How does a protein grip an exposed loop that offers mostly backbone, small polar groups and acidic side chains, with only patches of hydrophobic surface? Water already satisfies the polar groups, so a binder has to replace it with well-placed hydrogen bonds while covering what nonpolar surface it can reach. This is the problem posed by a site on a bacterial FkbM-family methyltransferase, and the binder here is a nanobody. Every structure and every effect on binding described below is computed by a predictive model, not measured.

Target sequence: MISIAKNMLKGVFPGLYRGGQSKKIQIRLEGPHGVLRFEALSPVENHRIANYGDEREFLNFFLSKLIPQDIVFDIGASVGLFSIHAASLLEQGKVIAFEPDFETLERLKFNVKLNKQLTNIHYISWAVSDTQSEATLYTDGASGCAPTLKKQIGRSNAPRGEIKIKTNTLDNALSTGELPLPTALKIDIEGAEILCIKGAQQLLKGEFGRKPRLIFLEAHPDFLKSFNSNVEEVDDIIKKNGYTSIWMRERDNQIHSCYLVN

Starting nanobody: EVQLVESGGGLVQPGGSLRLSCAASGFTVSSYPMGWFRQAPGQEREFVAAIYRTDDITDYSDSAEGRFTISRDNAKNTVYLQMNSLKPEDTGVYFCARIERLGRGRSDVVWGQGTQVTVSS

Co-folded model of the target and the binder:
């Protein structure tokens, strides 16, 4: 009786059974073609999903620029908010979701499975960088958190700490035929966006025969300092490769941008 | 020595089906992006389908989407093209290809000899 009623309430009233970090929350969001389903295992995941991680404007703009045949690289896919929304819109296209944190990648896959109609999402578990190597990914111990390739100040409350991962460049993955050419990039990798861009110079110059039509960037000014970079350097490199900024919004510690190919 | 040998072409009526095979030697098909192209008489060779090293990622031309399926069998070192709901405009020589992107607008393509597909009533 109590278990059945509790499960029914979770399905109808997802917030009623929220509690400690072990509580599961079922979340329904409006997508381009109907309801999209997610599950949050923590307050961090719930914020990233139910409150759009305060990125609702960026998500809406991102979706408004996609066309059904787009091939979207979601670099830093996290728990799948952008990937799942995009995939529901891409009738002939696909999403390639990059998430190097194994625990977060499993959460992404779980959320995709909640949306059985979506068959156009593919997963990449190596970190997008400027080298093909091995690296340390620094995590802060909560699922859905944004891990980084450099140790960041304030990561102290859980000793999950560090995992070894492989890195690769977009140029290498494309030249070796691991992946199709993207038509849109969405880049959100906690300061490593400079490494992603530096490792994609052949792609961005059109050396594979086609350039991405769109680049969506979440730039992290404070994290970029850890990579000896800044927002201006990332912006300059993108524009030098024949892109024009068509949308920009500043939000606390982040800058959201969209670039269109010239 | 790298070789690609296509088979399975033939004459078929509109609405029919064929399965093309591409037997590869001198390399492992799972280590490269592989594709199918076709060439009608008097026309340029055109893209039909591709399969990438990431196993479940495929691409199709507009005319092939929904009707054709590219796949590979790593144990047989063979790539397939399942062609359903064939139309007269699908008529042509079908080529298997191994594709490498070299950068600077260049690609290295290894072609097979081709197999003829004719769709006519």
């Amino acid at each position: 009786m109590i278990s059945i009623a509790k499960n029914m309430l979770k399905g109808v009233f997802p917030g009623l059974y929220r509690g400690g970090q072990s509580k599961k929350i079922q979340i329904r969001l409006e997508g381009p073609h109907g309801v999209l389903r997610f599950e949050a295992l923590s307050p961090v995941e719930n914020h990233r999903i139910a409150n759009y991680g305060d990125e609702r404007e960026f998500l809406n703009f991102f979706l408004s620029k996609l066309i059904p045949q787009d091939i979207v690289f979601d670099i830093g896919a996290s728990v799948g908010l952008f990937s799942i929304h995009a995939a529901s819109l891409l009738e002939q296209g696909k999403v390639i979701a990059f998430e190097p944190d194994f625990e977060t990648l499993e959460r992404l896959k779980f959320n995709v499975k909640l949306n059985k109609q979506l068959t156009n999402i593919h997963y990449i578990s190596w970190a997008v960088s400027d080298t093909q190597s091995e690296a340390t990914l620094y995590t802060d111990g909560a699922s859905g958190c944004a891990p980084t390739l450099k140790k960041q100040i304030g990561r102290s409350n859980a000793p999950r700490g560090e995992i070894k991962i492989k890195t690769n460049t977009l140029d290498n993955a494309l030249s070796t035929g691991e992946l199709p050419l993207p038509t849109a990039l969405k880049i959100d990798i906690e300061g490593a966006e400079i490494l992603c861009i530096k490792g994609a110079q052949q792609l961005l110059k059109g050396e594979f025969g086609r350039k991405p039509r769109l680049i969506f960037l979440e730039a992290h000014p404070d994290f970029l300092k850890s990579f000896n970079s800044n927002v201006e350097e990332v912006d300059d490199i993108i524009k030098k490769n024949g892109y024009t900024s068509i949308w920009m919004r500043e939000r606390d510690n982040q800058i959201h941008s969209c670039y269109l190919v010239n | 020595e790298v070789q690609l040998v296509e088979s399975g072409g033939g004459l078929v009526q509109p609405g029919g089906s064929l399965r093309l095979s591409c037997a590869a030697s001198g390399f492992t098909v799972s280590s490269y992006p592989m594709g199918w192209f076709r060439q009608a008489p008097g026309q340029e060779r055109e893209f039909v389908a591709a399969i990438y090293r990431t196993d479940d990622i495929t691409d199709y031309s507009d005319s092939a989407e929904g009707r054709f399926t590219i796949s590979r069998d790593n144990a047989k070192n063979t790539v397939y093209l399942q062609m359903n709901s064939l139309k007269p405009e699908d008529t042509g020589v079908y080529f298997c290809a191994r594709i490498e992107r070299l950068g600077r607008g260049r690609s290295d393509v290894v072609w097979g000899q081709g197999t003829q597909v004719t769709v006519s009533s």

Residues are numbered sequentially along each chain, not by an antibody scheme.

The site centres on target residues L174 to L181, the end of a helix and the loop after it. In the starting model, the nanobody meets this stretch with P33 of CDR1, with Y52, R53 and T54 of CDR2, and with R101 of CDR3. Binder residues 56 to 59 reach the target strands carrying K94, I96 and H122, while binder R104 and G105 bond to the backbone of target E207 in another loop.

## Variant 1: CDR2 and CDR3

What does R53→V/R101→Y/G103→A do to the starting design?

Prediction: It ranks far lower, and the start remains the best design so far.

Binder R53 hydrogen-bonds to target T176, pairs its backbone with G177 and forms a salt bridge with E178. Binder R101 bonds to the backbone of target L174 and L179 and lies against L181 and F208, while binder G103 only grazes E207 and F208. The variant cannot be placed reliably, so its contacts are unknown. Valine has no side-chain donor and tyrosine only a hydroxyl, which makes the loss of the arginines a plausible cause.

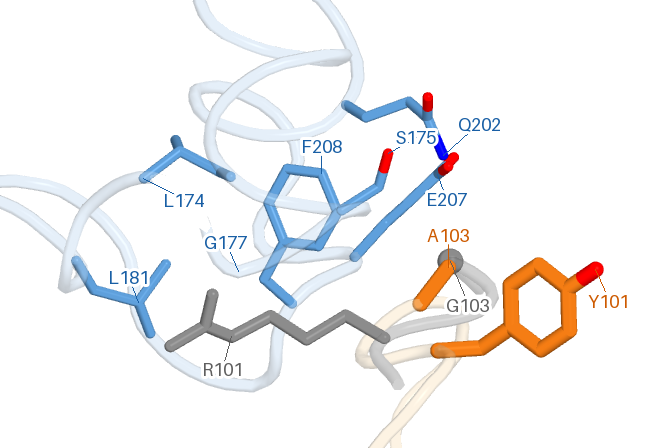
R101→Y and G103→A near target L174, L181, E207 and F208, with old side chains in gray, new ones in orange and target residues in blue. Dashes in these pictures mark polar contacts in a single prediction; the description keeps to bonds found in a majority of the models.

## Variant 2: beside the strands

How does the nanobody fare with D56→G/I57→Y in CDR2?

Prediction: The pair ranks far lower than the start and is dropped.

Binder D56 hydrogen-bonds to target H122, and binder I57 nestles against I96, H122 and P180. Glycine gives up the bonding side chain, and tyrosine may be too large for the space that isoleucine fills. With no dependable model of the new complex, either could be responsible.

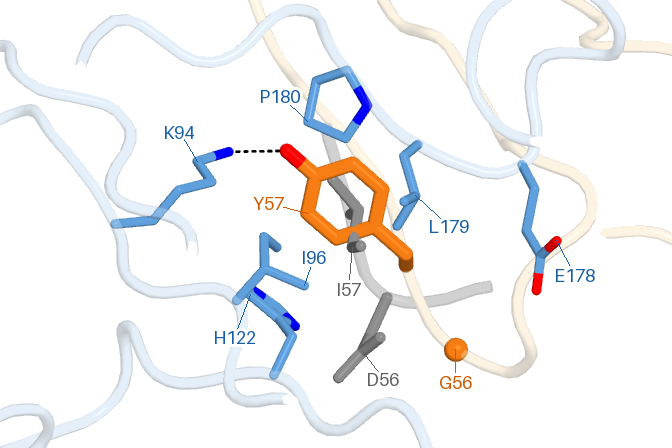
D56→G and I57→Y beside target K94, I96, H122 and P180.

## Variant 3: CDR1 and CDR3

What follows from P33→L in CDR1 together with E100→G in CDR3?

Prediction: This variant ranks higher and becomes the best design so far.

Binder L33 rests on target G177, as the proline did. Binder E100 had no steady contact, and G100 only brushes target S175. Elsewhere, binder Y52 gains contact with target G177 and E178, binder R101 exchanges its bonds to the L174 and L179 backbone for bonding to N172, and binder D59 loses its salt bridge with K94. Removing a negative charge near an acidic site may help, as may letting the loops resettle, but the contacts single out neither change.

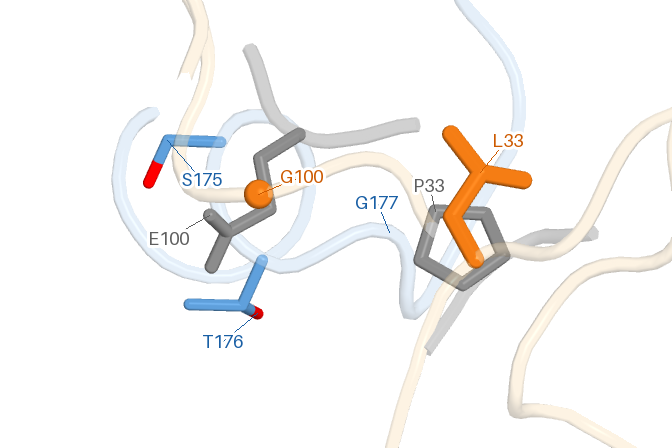
P33→L and E100→G next to target S175, T176 and G177.

## Variant 4: around the target's proline

Where does Y52→R/I57→G, both in CDR2, place the design?

Prediction: Far lower than variant 3, which stays in place.

Binder Y52 lies along target G177 to P180, and binder I57 touches P180 and H122. Aromatic and branched side chains suit the nonpolar ring of a proline. Making one charged and deleting the other probably uncovers that patch, although no trustworthy structure is available to show it.

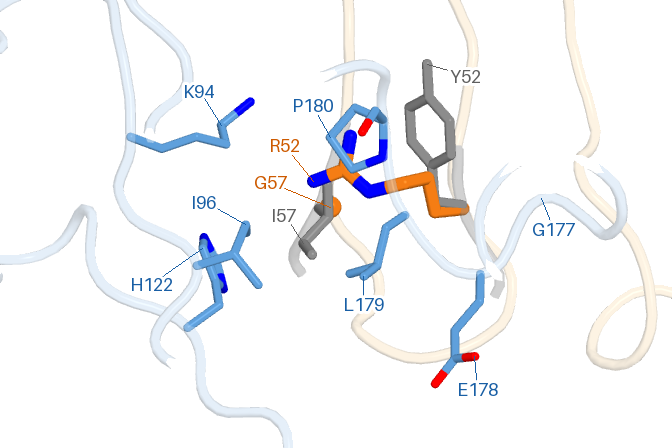
Y52→R and I57→G laid onto the earlier design's pose, near target H122 and G177 to P180.

## Variant 5: an arginine and two glycines

What is the effect of R53→E/G100→S/G103→Q?

Prediction: The design ranks far lower, so none of these changes is kept.

Glutamate at binder position 53 would face target E178, turning a salt bridge into a likely repulsion. The CDR3 glycines make only glancing contact, G100 with target S175 and G103 with Q202, E207 and F208, but they may allow bends that larger residues resist. The variant has no well-defined placement to distinguish these explanations.

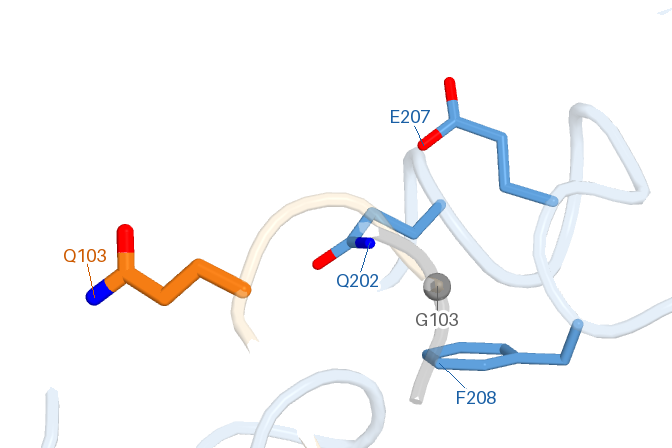
G103→Q overlaid on the earlier design's pose, beside target Q202, E207 and F208.

## Variant 6: an aromatic at 53

How does R53→W/G103→A compare with the best design so far?

Prediction: It comes out far lower, and variant 3 stands.

Tryptophan could in principle cover target T176 to E178, as the stem of binder R53 does, but it has no charge to offer E178. The model finds no convincing arrangement, which suggests that bulk is not enough. The methyl group added at binder position 103 may also contribute.

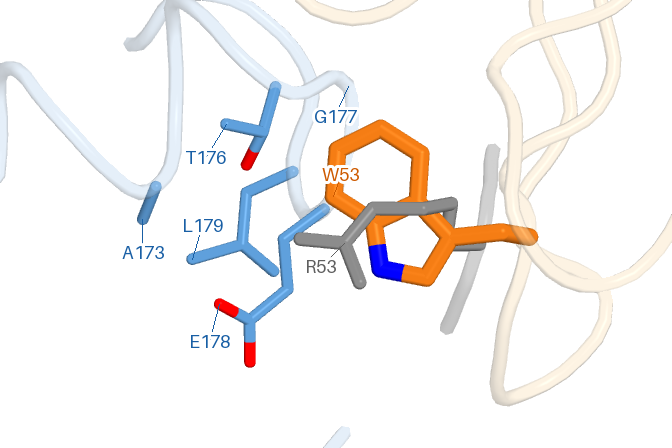
R53→W on the earlier design's pose, with target A173 and T176 to L179.

## Variant 7: glutamates in CDR2

What happens with the neighbouring changes Y52→E/R53→E?

Prediction: They rank far lower and are not carried forward.

Both original binder residues touch target E178, with Y52 extending to P180 and R53 bonding to T176. The replacements would crowd negative charge around an acidic side chain while removing the ring and the side-chain donors. That mismatch could explain why no settled complex emerges.

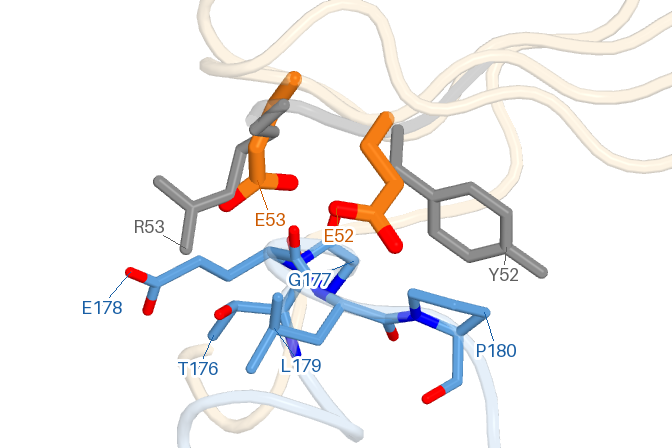
Y52→E and R53→E superimposed on the earlier design's pose, along target T176 to P180.

## Variant 8: positions 53 and 101

How does the design respond to R53→Q/R101→E?

Prediction: Its rank is far lower, leaving variant 3 ahead.

In the best design so far, binder R101 hydrogen-bonds to target N172 and S175. A glutamate side chain can accept such bonds but cannot donate them. Glutamine at binder position 53 can donate, but it is shorter than arginine and cannot form the salt bridge with target E178. The new interface is too uncertain to show which loss matters more.

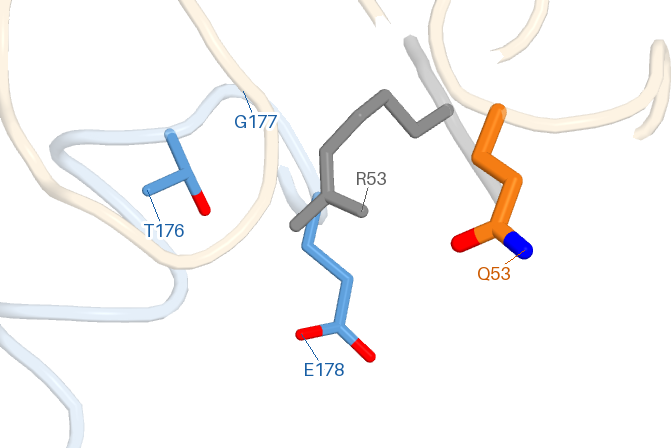
R53→Q placed on the earlier design's pose, by target T176, G177 and E178.

## Variant 9: glycine and proline in CDR2

What comes of R53→G/I57→P?

Prediction: This combination ranks far lower and is set aside.

Glycine removes the binder side chain that engages target T176 and E178. Proline replaces the isoleucine lying against target H122 and P180, and it restricts the backbone. No reliable geometry is predicted, but CDR2 plausibly loses its shape as well as its contacts.

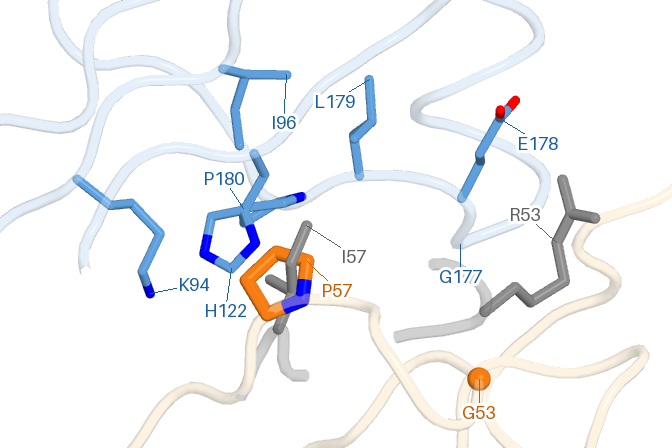
R53→G and I57→P mapped onto the earlier design's pose, near target H122, E178 and P180.

## Variant 10: positions 56 and 102

Where does D56→G in CDR2 with L102→F in CDR3 rank?

Prediction: Higher than variant 3, making it the best design so far.

By now binder D56 only skims target H122, and G56 does the same. Binder F102 keeps the leucine's backbone bond to target S175 and its contact with S175 and F208. An aromatic ring may suit F208, or shedding an acid may help, but the unchanged contacts do not explain the gain. Since D56→G is tolerated here, I57→Y becomes the likelier culprit in variant 2, though the backgrounds differ.

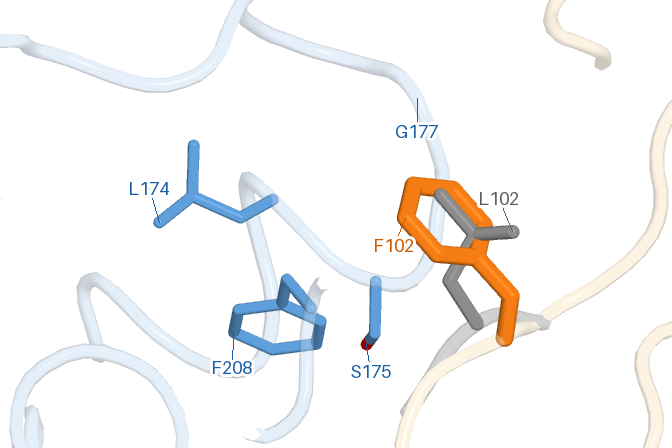
L102→F among target L174, S175, G177 and F208.

## Variant 11: positions 33 and 102

What does L33→S/F102→I bring?

Prediction: A far lower rank, so variant 10 is retained.

Binder L33 covers target G177, whose lack of a side chain leaves the backbone open to close contact. Small, polar serine probably covers it poorly. Isoleucine branches next to the backbone and might disturb the bond from binder position 102 to target S175, or its fit against F208. Without a credible modelled complex, both remain inferences.

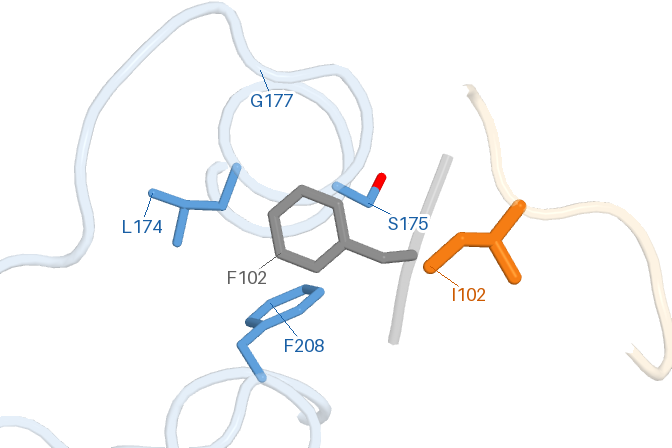
F102→I laid over the earlier design's pose, near target S175 and F208.

## Variant 12: a pair of asparagines

How does R53→N/G103→N turn out?

Prediction: The variant falls far lower, and the best design so far is unchanged.

In variant 10, binder R53 no longer shows the salt bridge, but it still bonds to target T176 and stretches along T176 to E178. Asparagine may be too short to do the same, which would make reach important alongside charge. Binder G103 sits at the fringe of target Q202, E207 and F208, where a side chain could also interfere. Neither asparagine can be located with confidence.

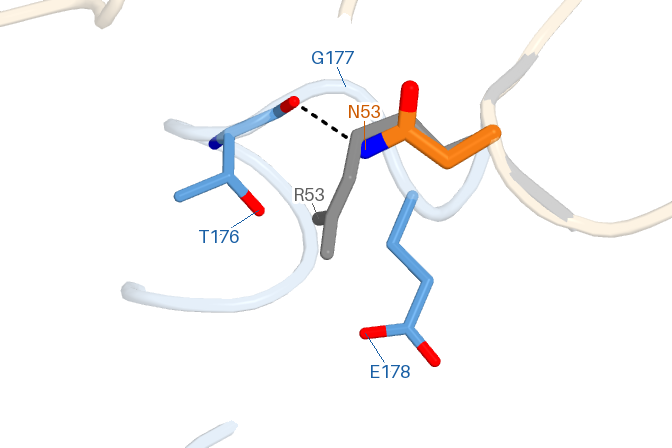
R53→N facing target T176, G177 and E178.

## Variant 13: across the interface

What results from T58→E in CDR2 with F102→R/R104→Y in CDR3?

Prediction: Together they rank far lower than variant 10 and are discarded.

Binder T58 bonds to target K94 through its backbone, which glutamate could in principle preserve. Binder R104 leans on target E207. Arginine at binder position 102 would bring a charge to the nonpolar ring of target F208, making it a reasonable suspect, but the variant's placement is unresolved and no change is isolated.

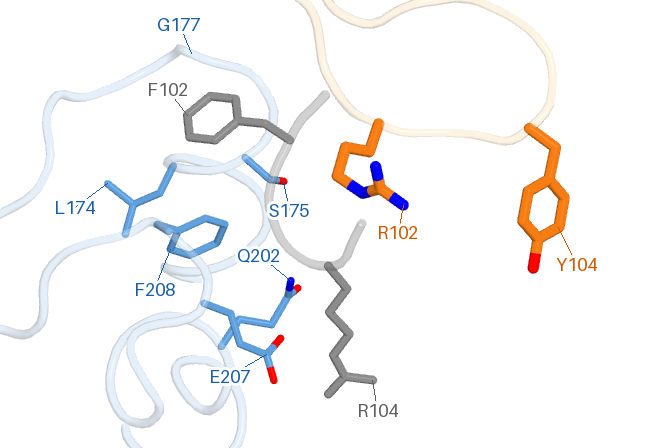
F102→R and R104→Y set on the earlier design's pose, with target S175, Q202, E207 and F208.

## Variant 14: a run of CDR2

What if the changes are Y52→N/R53→E/T54→I?

Prediction: The result ranks far lower, and variant 10 holds.

This binder segment follows target T176 to P180, with T54 hydrogen-bonding to the backbone of E178. The variant removes the tyrosine ring, reverses the arginine's charge and loses the threonine hydroxyl. It yields no clear binding arrangement, probably because little side-chain chemistry remains to match the loop.

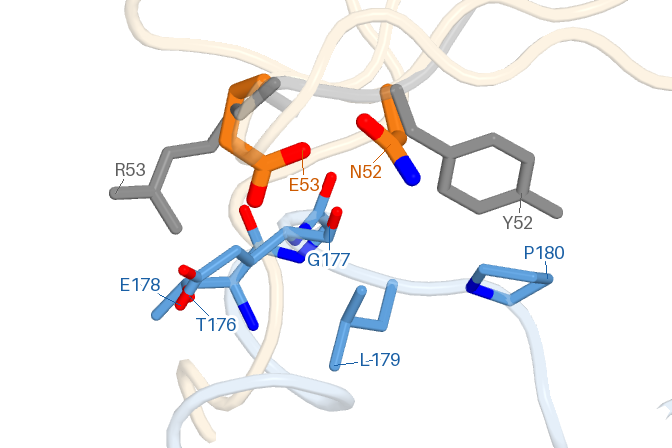
Y52→N and R53→E drawn on the earlier design's pose, alongside target T176 to P180.

## Variant 15: within CDR3

How does G100→R/F102→L/R104→L fare?

Prediction: It ranks higher than variant 10, and all three changes are kept.

Binder R100 lightly touches target S175 and T176. Binder L102 gives up the backbone bond to S175 and only grazes Q202 and F208, while binder L104 stays against E207 and adds a backbone bond to it. The unchanged binder R101 now bonds through its backbone to target S175 and regains the L174 backbone, releasing N172. In CDR2, Y52 loses contact with target G177, and R53 no longer presses on T176, though their hydrogen bond remains. The gain may reflect a reseating of the CDR3 backbone, and it cannot be assigned to any single change.

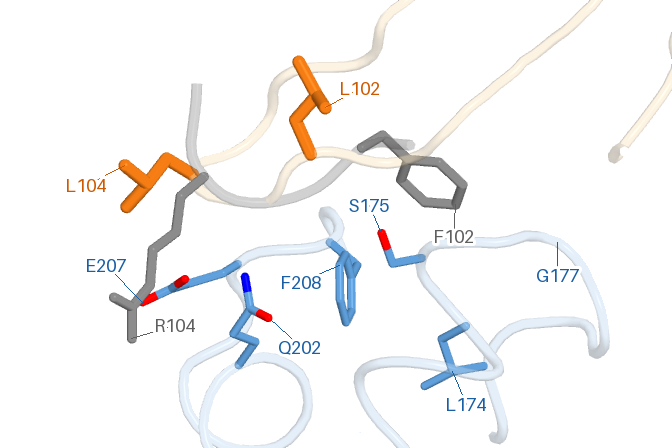
F102→L and R104→L near target S175, Q202, E207 and F208.

## What the predictions favor

Variant 15 is the best design overall, ranking far higher than the start with a confidently predicted interface. Its net changes are P33→L/D56→G/E100→R/R104→L.

Final nanobody: EVQLVESGGGLVQPGGSLRLSCAASGFTVSSYLMGWFRQAPGQEREFVAAIYRTDGITDYSDSAEGRFTISRDNAKNTVYLQMNSLKPEDTGVYFCARIRRLGLGRSDVVWGQGTQVTVSS

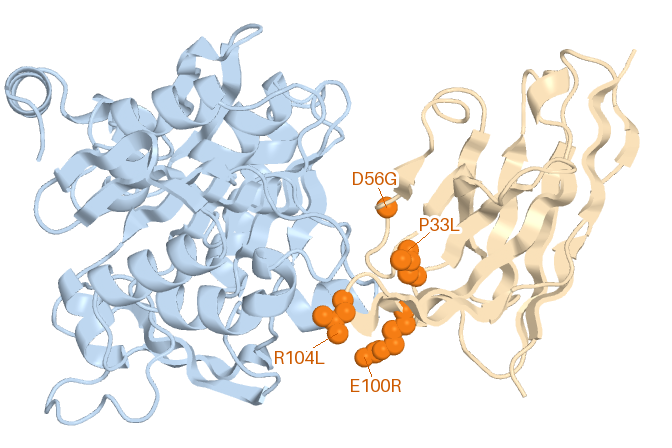
The whole final complex, with the target in pale blue, the binder in pale orange and side chains that differ from the start as orange spheres.

The predictions favor a binder that hydrogen-bonds to the target's exposed backbone and covers the nonpolar patches beside it. Every variant combines changes, so the preferences at single positions are inferences.

In CDR2, they favor aromatic Y52 and aliphatic I57 around target P180, a long hydrogen-bond donor in R53 along T176 to E178, and small, polar T54 at the E178 backbone. Binder T58 and D59 secure the edge at target K94. Every variant replacing R53 ranks far lower. In CDR1, leucine at 33 provides nonpolar cover for target G177.

In CDR3, they favor R101, which bonds to the target backbone at L174, S175 and L179 while lying against L181 and F208. Leucine or phenylalanine fits binder position 102, and binder L104 and G105 pair with the backbone of target E207. Glycine is the cautious choice at 103, although it is only ever changed together with R53.

The higher-ranked designs also shed the acids at binder positions 100 and 56. The predictions argue against adding acids at 52, 53 or 101, against tyrosine, glycine or proline at 57, and against making the nonpolar contacts at 33 and 102 polar or charged.